# Reading a nanobody interface, substitution by substitution

The starting design was a nanobody (VHH) modelled against a bacterial polymerase nucleotidyl transferase domain-containing protein.

Target: MRDLKLRPAEQEIVLNILREYVPELDVWAFGSRVHGENLKPFSDLDLVIVTESPLDAGRMAELKEAFTESDLPFKVDVLDWSTTGERFRQVIKKNYVVVQKGEE

Starting nanobody: QVKLQESGGGLVQPGGSLRLSCASSVPLSSINDMGWYRQAPGKQRELVAGITISGITIYADSVKGRFTISRDDAKNTVFLQMNSLTTEDTAVYYCNAQIVARGRDFSYWGQGTQVTVSS

The two are predicted to dock like this:
Amino acid sequence: MRDLKLRPAEQEIVLNILREYVPELDVWAFGSRVHGENLKPFSDLDLVIVTESPLDAGRMAELKEAFTESDLPFKVDVLDWSTTGERFRQVIKKNYVVVQKGEE
Amino acid sequence: QVKLQESGGGLVQPGGSLRLSCASSVPLSSINDMGWYRQAPGKQRELVAGITISGITIYADSVKGRFTISRDDAKNTVFLQMNSLTTEDTAVYYCNAQIVARGRDFSYWGQGTQVTVSS
Repeated sequence: MRDLKLRPAEQEIVLNILREYVPELDVWAFGSRVHGENLKPFSDLDLVIVTESPLDAGRMAELKEAFTESDLPFKVDVLDWSTTGERFRQVIKKNYVVVQKGEE
Repeated sequence: QVKLQESGGGLVQPGGSLRLSCASSVPLSSINDMGWYRQAPGKQRELVAGITISGITIYADSVKGRFTISRDDAKNTVFLQMNSLTTEDTAVYYCNAQIVARGRDFSYWGQGTQVTVSS
């Protein structure tokens, strides 16, 4: 995962959680871990689940809980693309990294 | 349908601080994201900061590290804490709410509040 500011062990945790809970969906990273500005060791990891319609609320809750209970030393914030307004979509589109390509 | 009321603007010296408030007529939980924009004389309105329903924030490069957007759901209010102000921050500041419904964005604006940074 080039250009994503994560330690290798942290990257493995993130990828394993995404594969377990949302394997069929593309996931993008954005924010300070992508552009590097004001990055600190405990800076949040910002993710968006690339959806065409809102992800099931139960699935979203389980995904967020999985990150909260993980060994990651920072918070993972998760956004649903289909419920994200144009203001945030424009910012995300300018500078993101593909973390996961969805499977069928 | 969504009415937004800004407050907290005023005159402040360079290096000073102000806190803007934006009260919403509806619960913040019904709004997908809130934002602050500003418009200086002779310039286009620009995004300053945004915050999602889940608390994810974004900032314009010119204000990163100096401004903080936050929300208080119990008060139906979004705030913009502005620190280390310079004369280049002088503008009318507008609150904006975006609601995403059935794949469409609906946008609601407040009336604006003047911030003037001057010695």

Numbering runs sequentially along each chain, without an antibody scheme. Nothing was measured at the bench: every structure and outcome here was computed.

The nanobody sat over a target loop and the helix that follows it. The target's R87 was surrounded by binder residues D33, Y37, L47, I58, N96 and Q98. In CDR2, T52, I56 and I58 covered a largely hydrophobic patch formed by target F30, L79, F88 and V91, while V100 in CDR3 rested against target T83.

## The surface around R87 and F88

G50M, in CDR2, came out behind the start in the prediction. Glycine had only grazed target R87 and F88. Methionine pressed against both, and binder W109 gained contact with R87, but D33 lost its salt bridge and backbone hydrogen bond with that arginine, and Y37 lost its hydrogen bond too. The added packing apparently did not repay those polar losses.

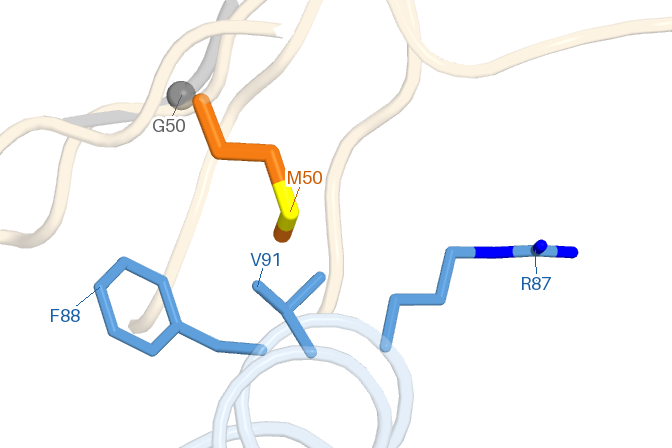
G50M beside target R87, F88 and V91, with the old side chain gray, the new one orange and target residues blue. These views use one predicted model apiece and draw its polar contacts as dashes; a bond that most other predictions lack is treated as absent in the text.

T52M+T57F+V100L gave a large predicted loss. In CDR2, T52 had lain against target L79 and F88, and T57 had brushed F88, while V100 met T83. All three grew, so crowding is plausible, but the model could not place the binder reliably.

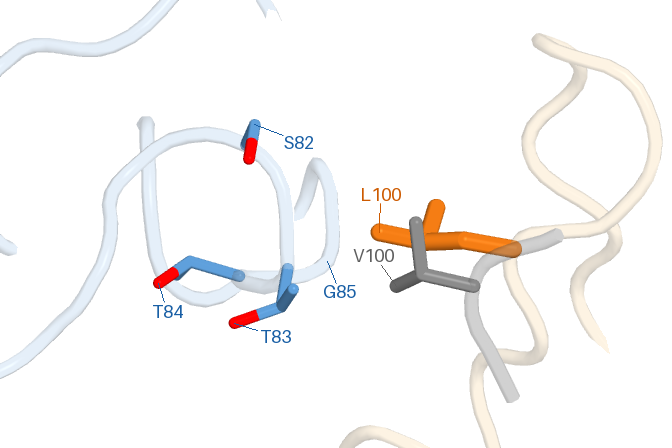
V100L next to target S82, T83, T84 and G85.

N32L+I58M was expected to be a much weaker binder. Leucine cannot make the side-chain hydrogen bonds available to CDR1's N32, which had bonded to the backbone of target T83. Methionine replaced a branched side chain fitted against target R87, F88 and V91. No dependable complex emerged to show which mattered.

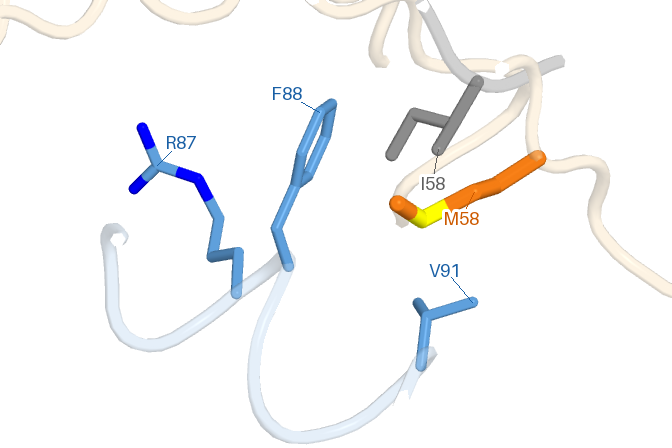
I58M with target R87, F88 and V91.

With T52S+I56V, predicted affinity was about unchanged. Serine kept target F88 but let go of L79, while valine retained isoleucine's contacts with target F30, D77 and L79 and added F88. The patch seemed to tolerate smaller side chains.

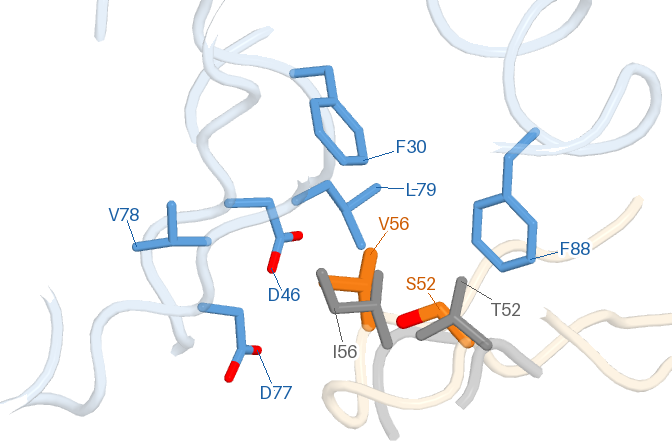
I56V and T52S near target F30, D77, L79 and F88.

D33E, in CDR1, produced a predicted loss. Aspartate had bonded to the backbone of target G85, paired with R87 and touched F88. Glutamate keeps the charge but reaches farther, which may have disturbed that arrangement, although the resulting pose was too uncertain to tell.

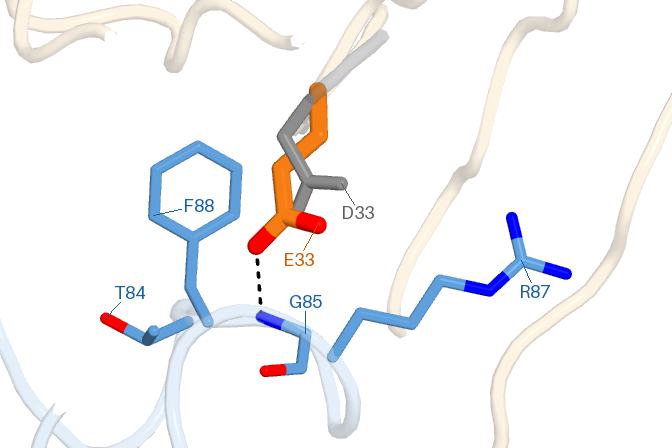
D33E among target T84, G85, R87 and F88.

T52S alone came out level with the start. Serine again held target F88 and lost L79, suggesting that threonine's methyl group contributed little.

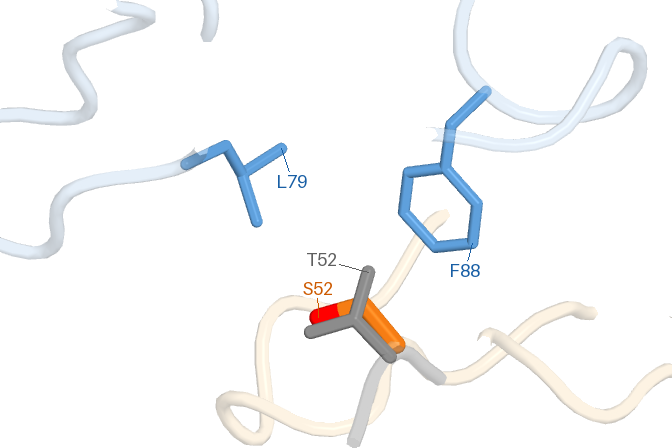
T52S beside target L79 and F88.

## The T83 to E86 edge and its neighbors

N32D+M34V, both in CDR1, made no clear difference to the prediction. Aspartate lost the hydrogen bond to target T83, and position 34 stayed marginal to R87. Elsewhere, binder Y37 and N96 gained contacts with R87, and D105 no longer sat close to the target's like-charged E86. These changes may have offset one another.

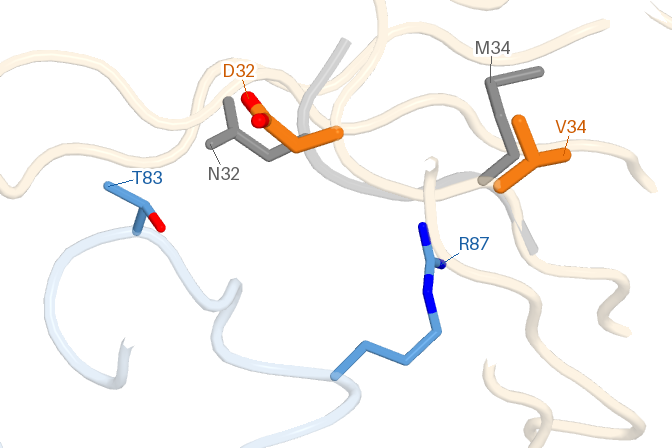
N32D and M34V with target T83 and R87.

I51M+A97P+D105S also left predicted affinity about where it was. Positions 51 and 97 only skimmed the target before and after. In CDR3, serine kept D105's hydrogen bond to the backbone of target E86 without the charge clash, but that relief brought no net gain in this combination.

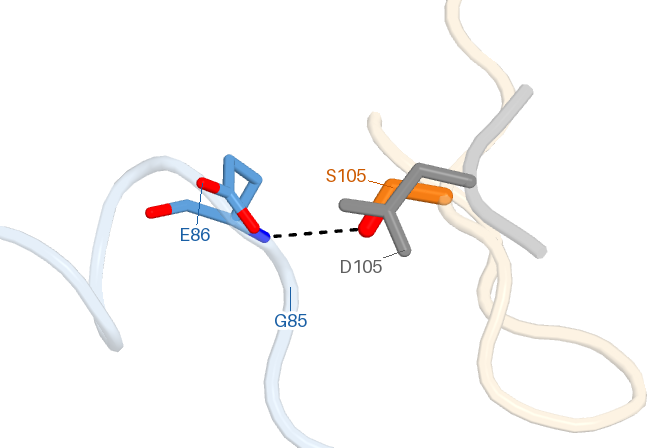
D105S next to target G85 and E86.

I56V+D105T came out ahead in the prediction. Valine kept the contacts with target F30, D77 and L79, and binder Y37 settled against R87. Threonine removed the clash with target E86, preserved the backbone hydrogen bond and added packing against that residue. Since I56V had been neutral alongside T52S, threonine is the likelier contributor, though it was never tested alone. Both substitutions were carried forward into the best design so far.

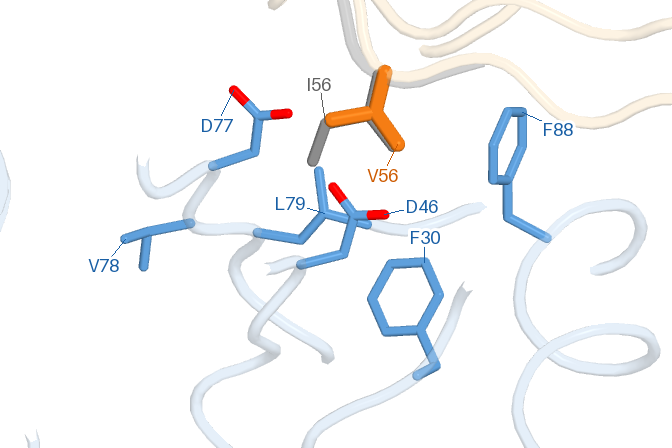
I56V facing target F30, D77, L79 and F88.

## CDR2 and CDR3 on either side of R87

Predicted affinity decreased with G50D+I58W. Tryptophan touched target F88 and V91, as isoleucine had. Aspartate reached R87 and F88 and formed a salt bridge with the arginine, but binder D33 lost its own bonds to R87 and its contact with F88. The new acid may simply have displaced the old one.

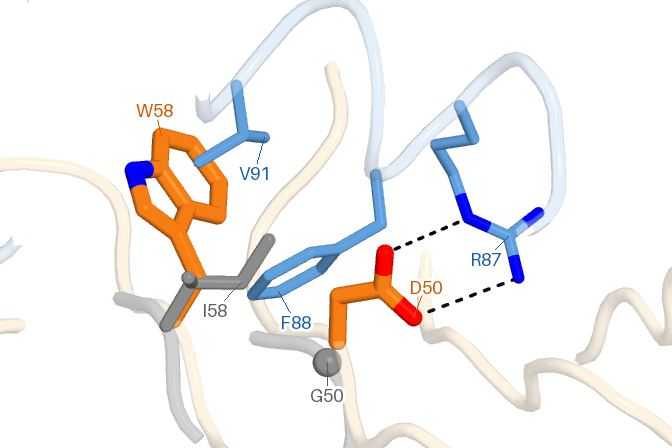
I58W and G50D with target R87, F88 and V91.

G50N+I58L fell far behind in the prediction. It put a polar side chain into the space beside target R87 and F88 and moved the branch point of the residue covering F88 and V91. With no trustworthy pose, the contacts offered no explanation.

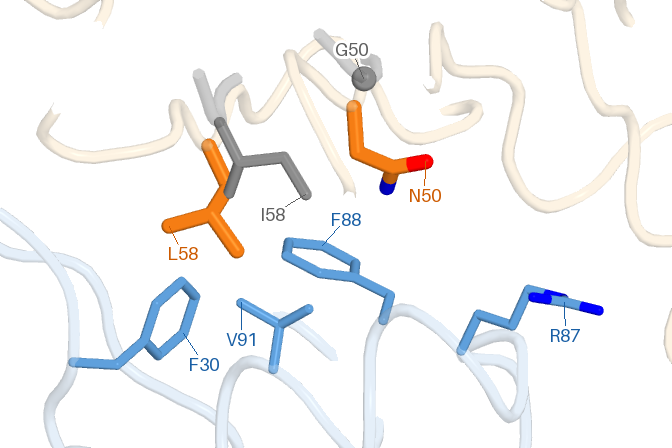
I58L and G50N near target F30, R87, F88 and V91.

A large predicted loss followed N96R+V100F+T105L, all in CDR3. N96 had hydrogen-bonded to target R87, so arginine there risked charge repulsion. Phenylalanine added bulk at target T83, and leucine removed the hydroxyl beside E86. Any of these could have hurt, and the binder's placement was unresolved.

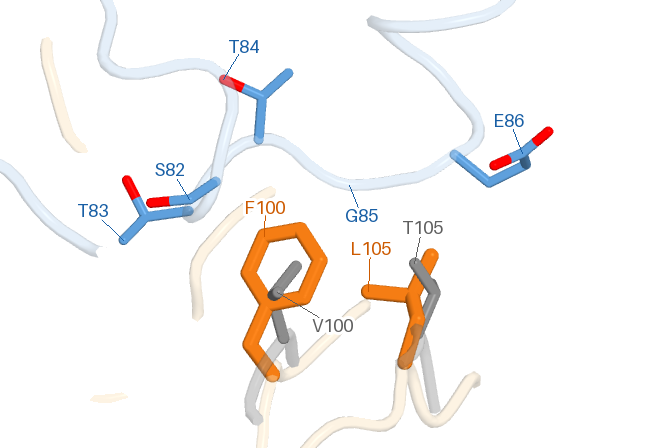
V100F and T105L, laid onto the earlier design's pose, along target S82 to E86.

G50M+A101V+S107D was expected to be a stronger binder than the best design so far. As before, methionine lay against target R87 and F88, W109 met R87, and D33 and Y37 lost their bonds to it. This time, however, CDR3 position 107, previously without a lasting contact, supplied a salt bridge to R87. Position 101 stayed off the target. A reasonable inference is that D107 replaced the charge partner that methionine displaced, though the substitutions were not separated. All three were kept.

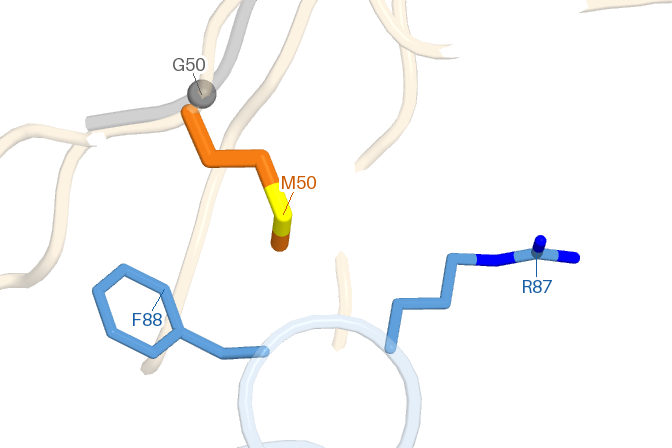
G50M against target R87 and F88.

V100I+D107N sharply decreased predicted affinity. Asparagine removed the charge behind the salt bridge to target R87, and isoleucine enlarged the residue at T83. The result fits a need for that acid, but the model found no convincing pose, and V100I could share the blame.

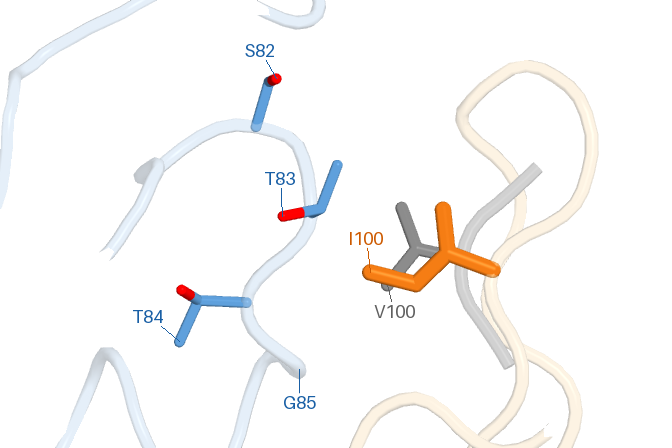
V100I beside target S82, T83, T84 and G85.

## Positions lining the loop and the patch

D33E, now on the M50 and D107 background, increased predicted affinity and was carried forward. Glutamate kept the hydrogen bond to target G85's backbone and the contact with F88, and extended to T84. Binder D107 also nestled against R87. The same substitution had set the starting design back, when D33 was R87's salt-bridge partner. With that job passed to D107, the extra length was presumably free to be useful.

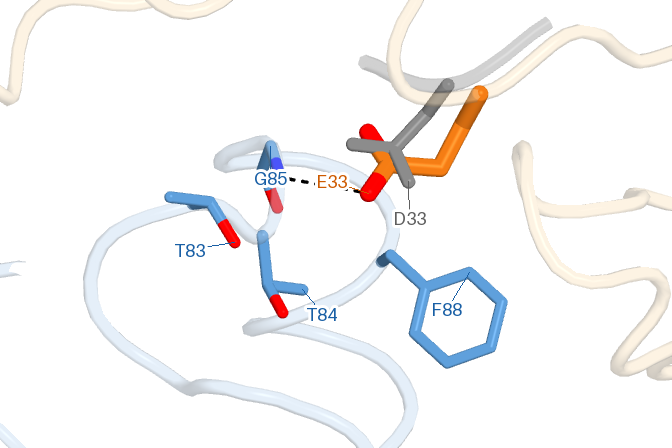
D33E with target T83, T84, G85 and F88.

S54Y+N96R was predicted to bind far more weakly. CDR2's S54 had only brushed target L79, and N96 by now only brushed R87. A large ring and a positive charge may have fitted these margins poorly, but no reliable structure was available to check.

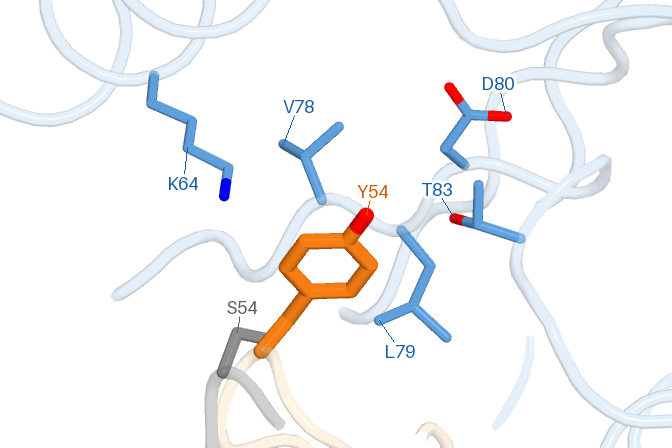
S54Y, laid onto the earlier design's pose, near the target's L79, D80 and T83.

E33M+T52K came out far behind in the prediction. Methionine lacks the carboxylate that could accept a hydrogen bond from target G85's backbone, and lysine brought a charge to a position touching F88. Both are plausible costs, though the complex was too uncertain to confirm either.

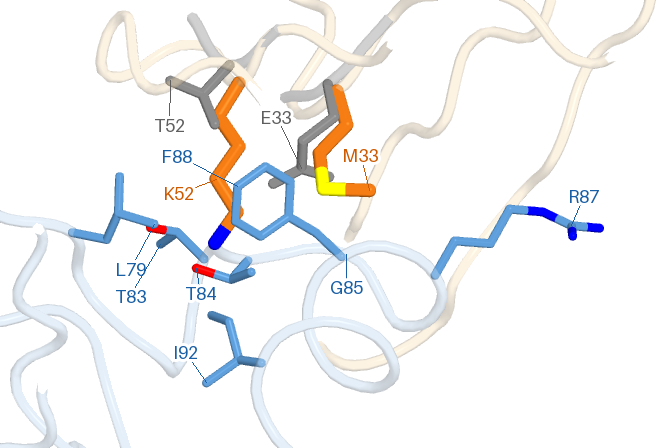
E33M and T52K, laid onto the earlier design's pose, near target L79, G85, R87 and F88.

For V56H+N96W, the predicted loss was large. Histidine replaced a compact hydrophobic side chain against target F30, D77 and L79, while tryptophan put considerable bulk beside R87. The model could not settle on a pose, leaving the cause open.

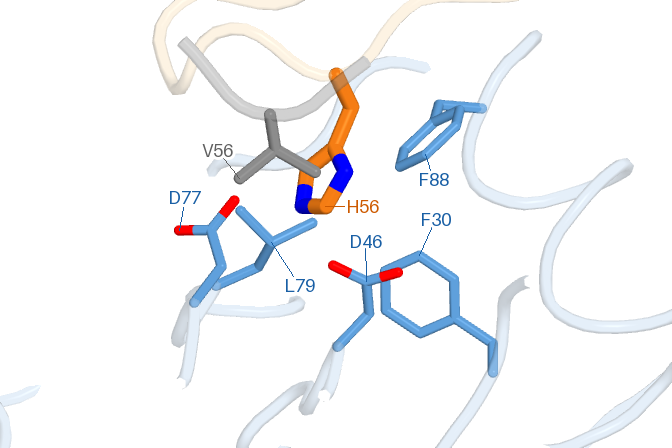
V56H facing target F30, D77, L79 and F88.

## What the target wants

The best design overall carried D33E+G50M+I56V+A101V+D105T+S107D. It came out far ahead of the start in the prediction, with moderate confidence in the modelled interface.

Final nanobody: QVKLQESGGGLVQPGGSLRLSCASSVPLSSINEMGWYRQAPGKQRELVAMITISGVTIYADSVKGRFTISRDDAKNTVFLQMNSLTTEDTAVYYCNAQIVVRGRTFDYWGQGTQVTVSS

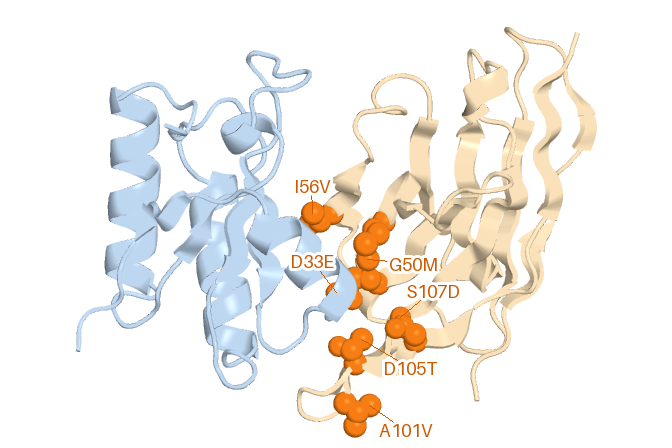
The final complex, with the target pale blue, the binder pale orange and side chains that differ from the start as orange spheres.

The predictions favor giving target R87 an acidic partner and close packing. Binder D107 supplied the charge, with M50, Q98 and W109 around the arginine. Methionine at 50 appeared in an improved design only alongside that acid.

Along the target's T83 to E86 stretch, they favor polar groups that can bond to the backbone: N32, E33 once R87 has another partner, and an uncharged T105 beside E86. Over target F30, L79, F88 and V91, they favor compact side chains, with threonine or serine at binder position 52, valine or isoleucine at 56, and isoleucine at 58.

They disfavor stripping R87 of its acid, putting arginine or tryptophan at binder position 96, enlarging V100 and placing long side chains at 52. Those warnings rest largely on combined substitutions, so they are less certain for any single position.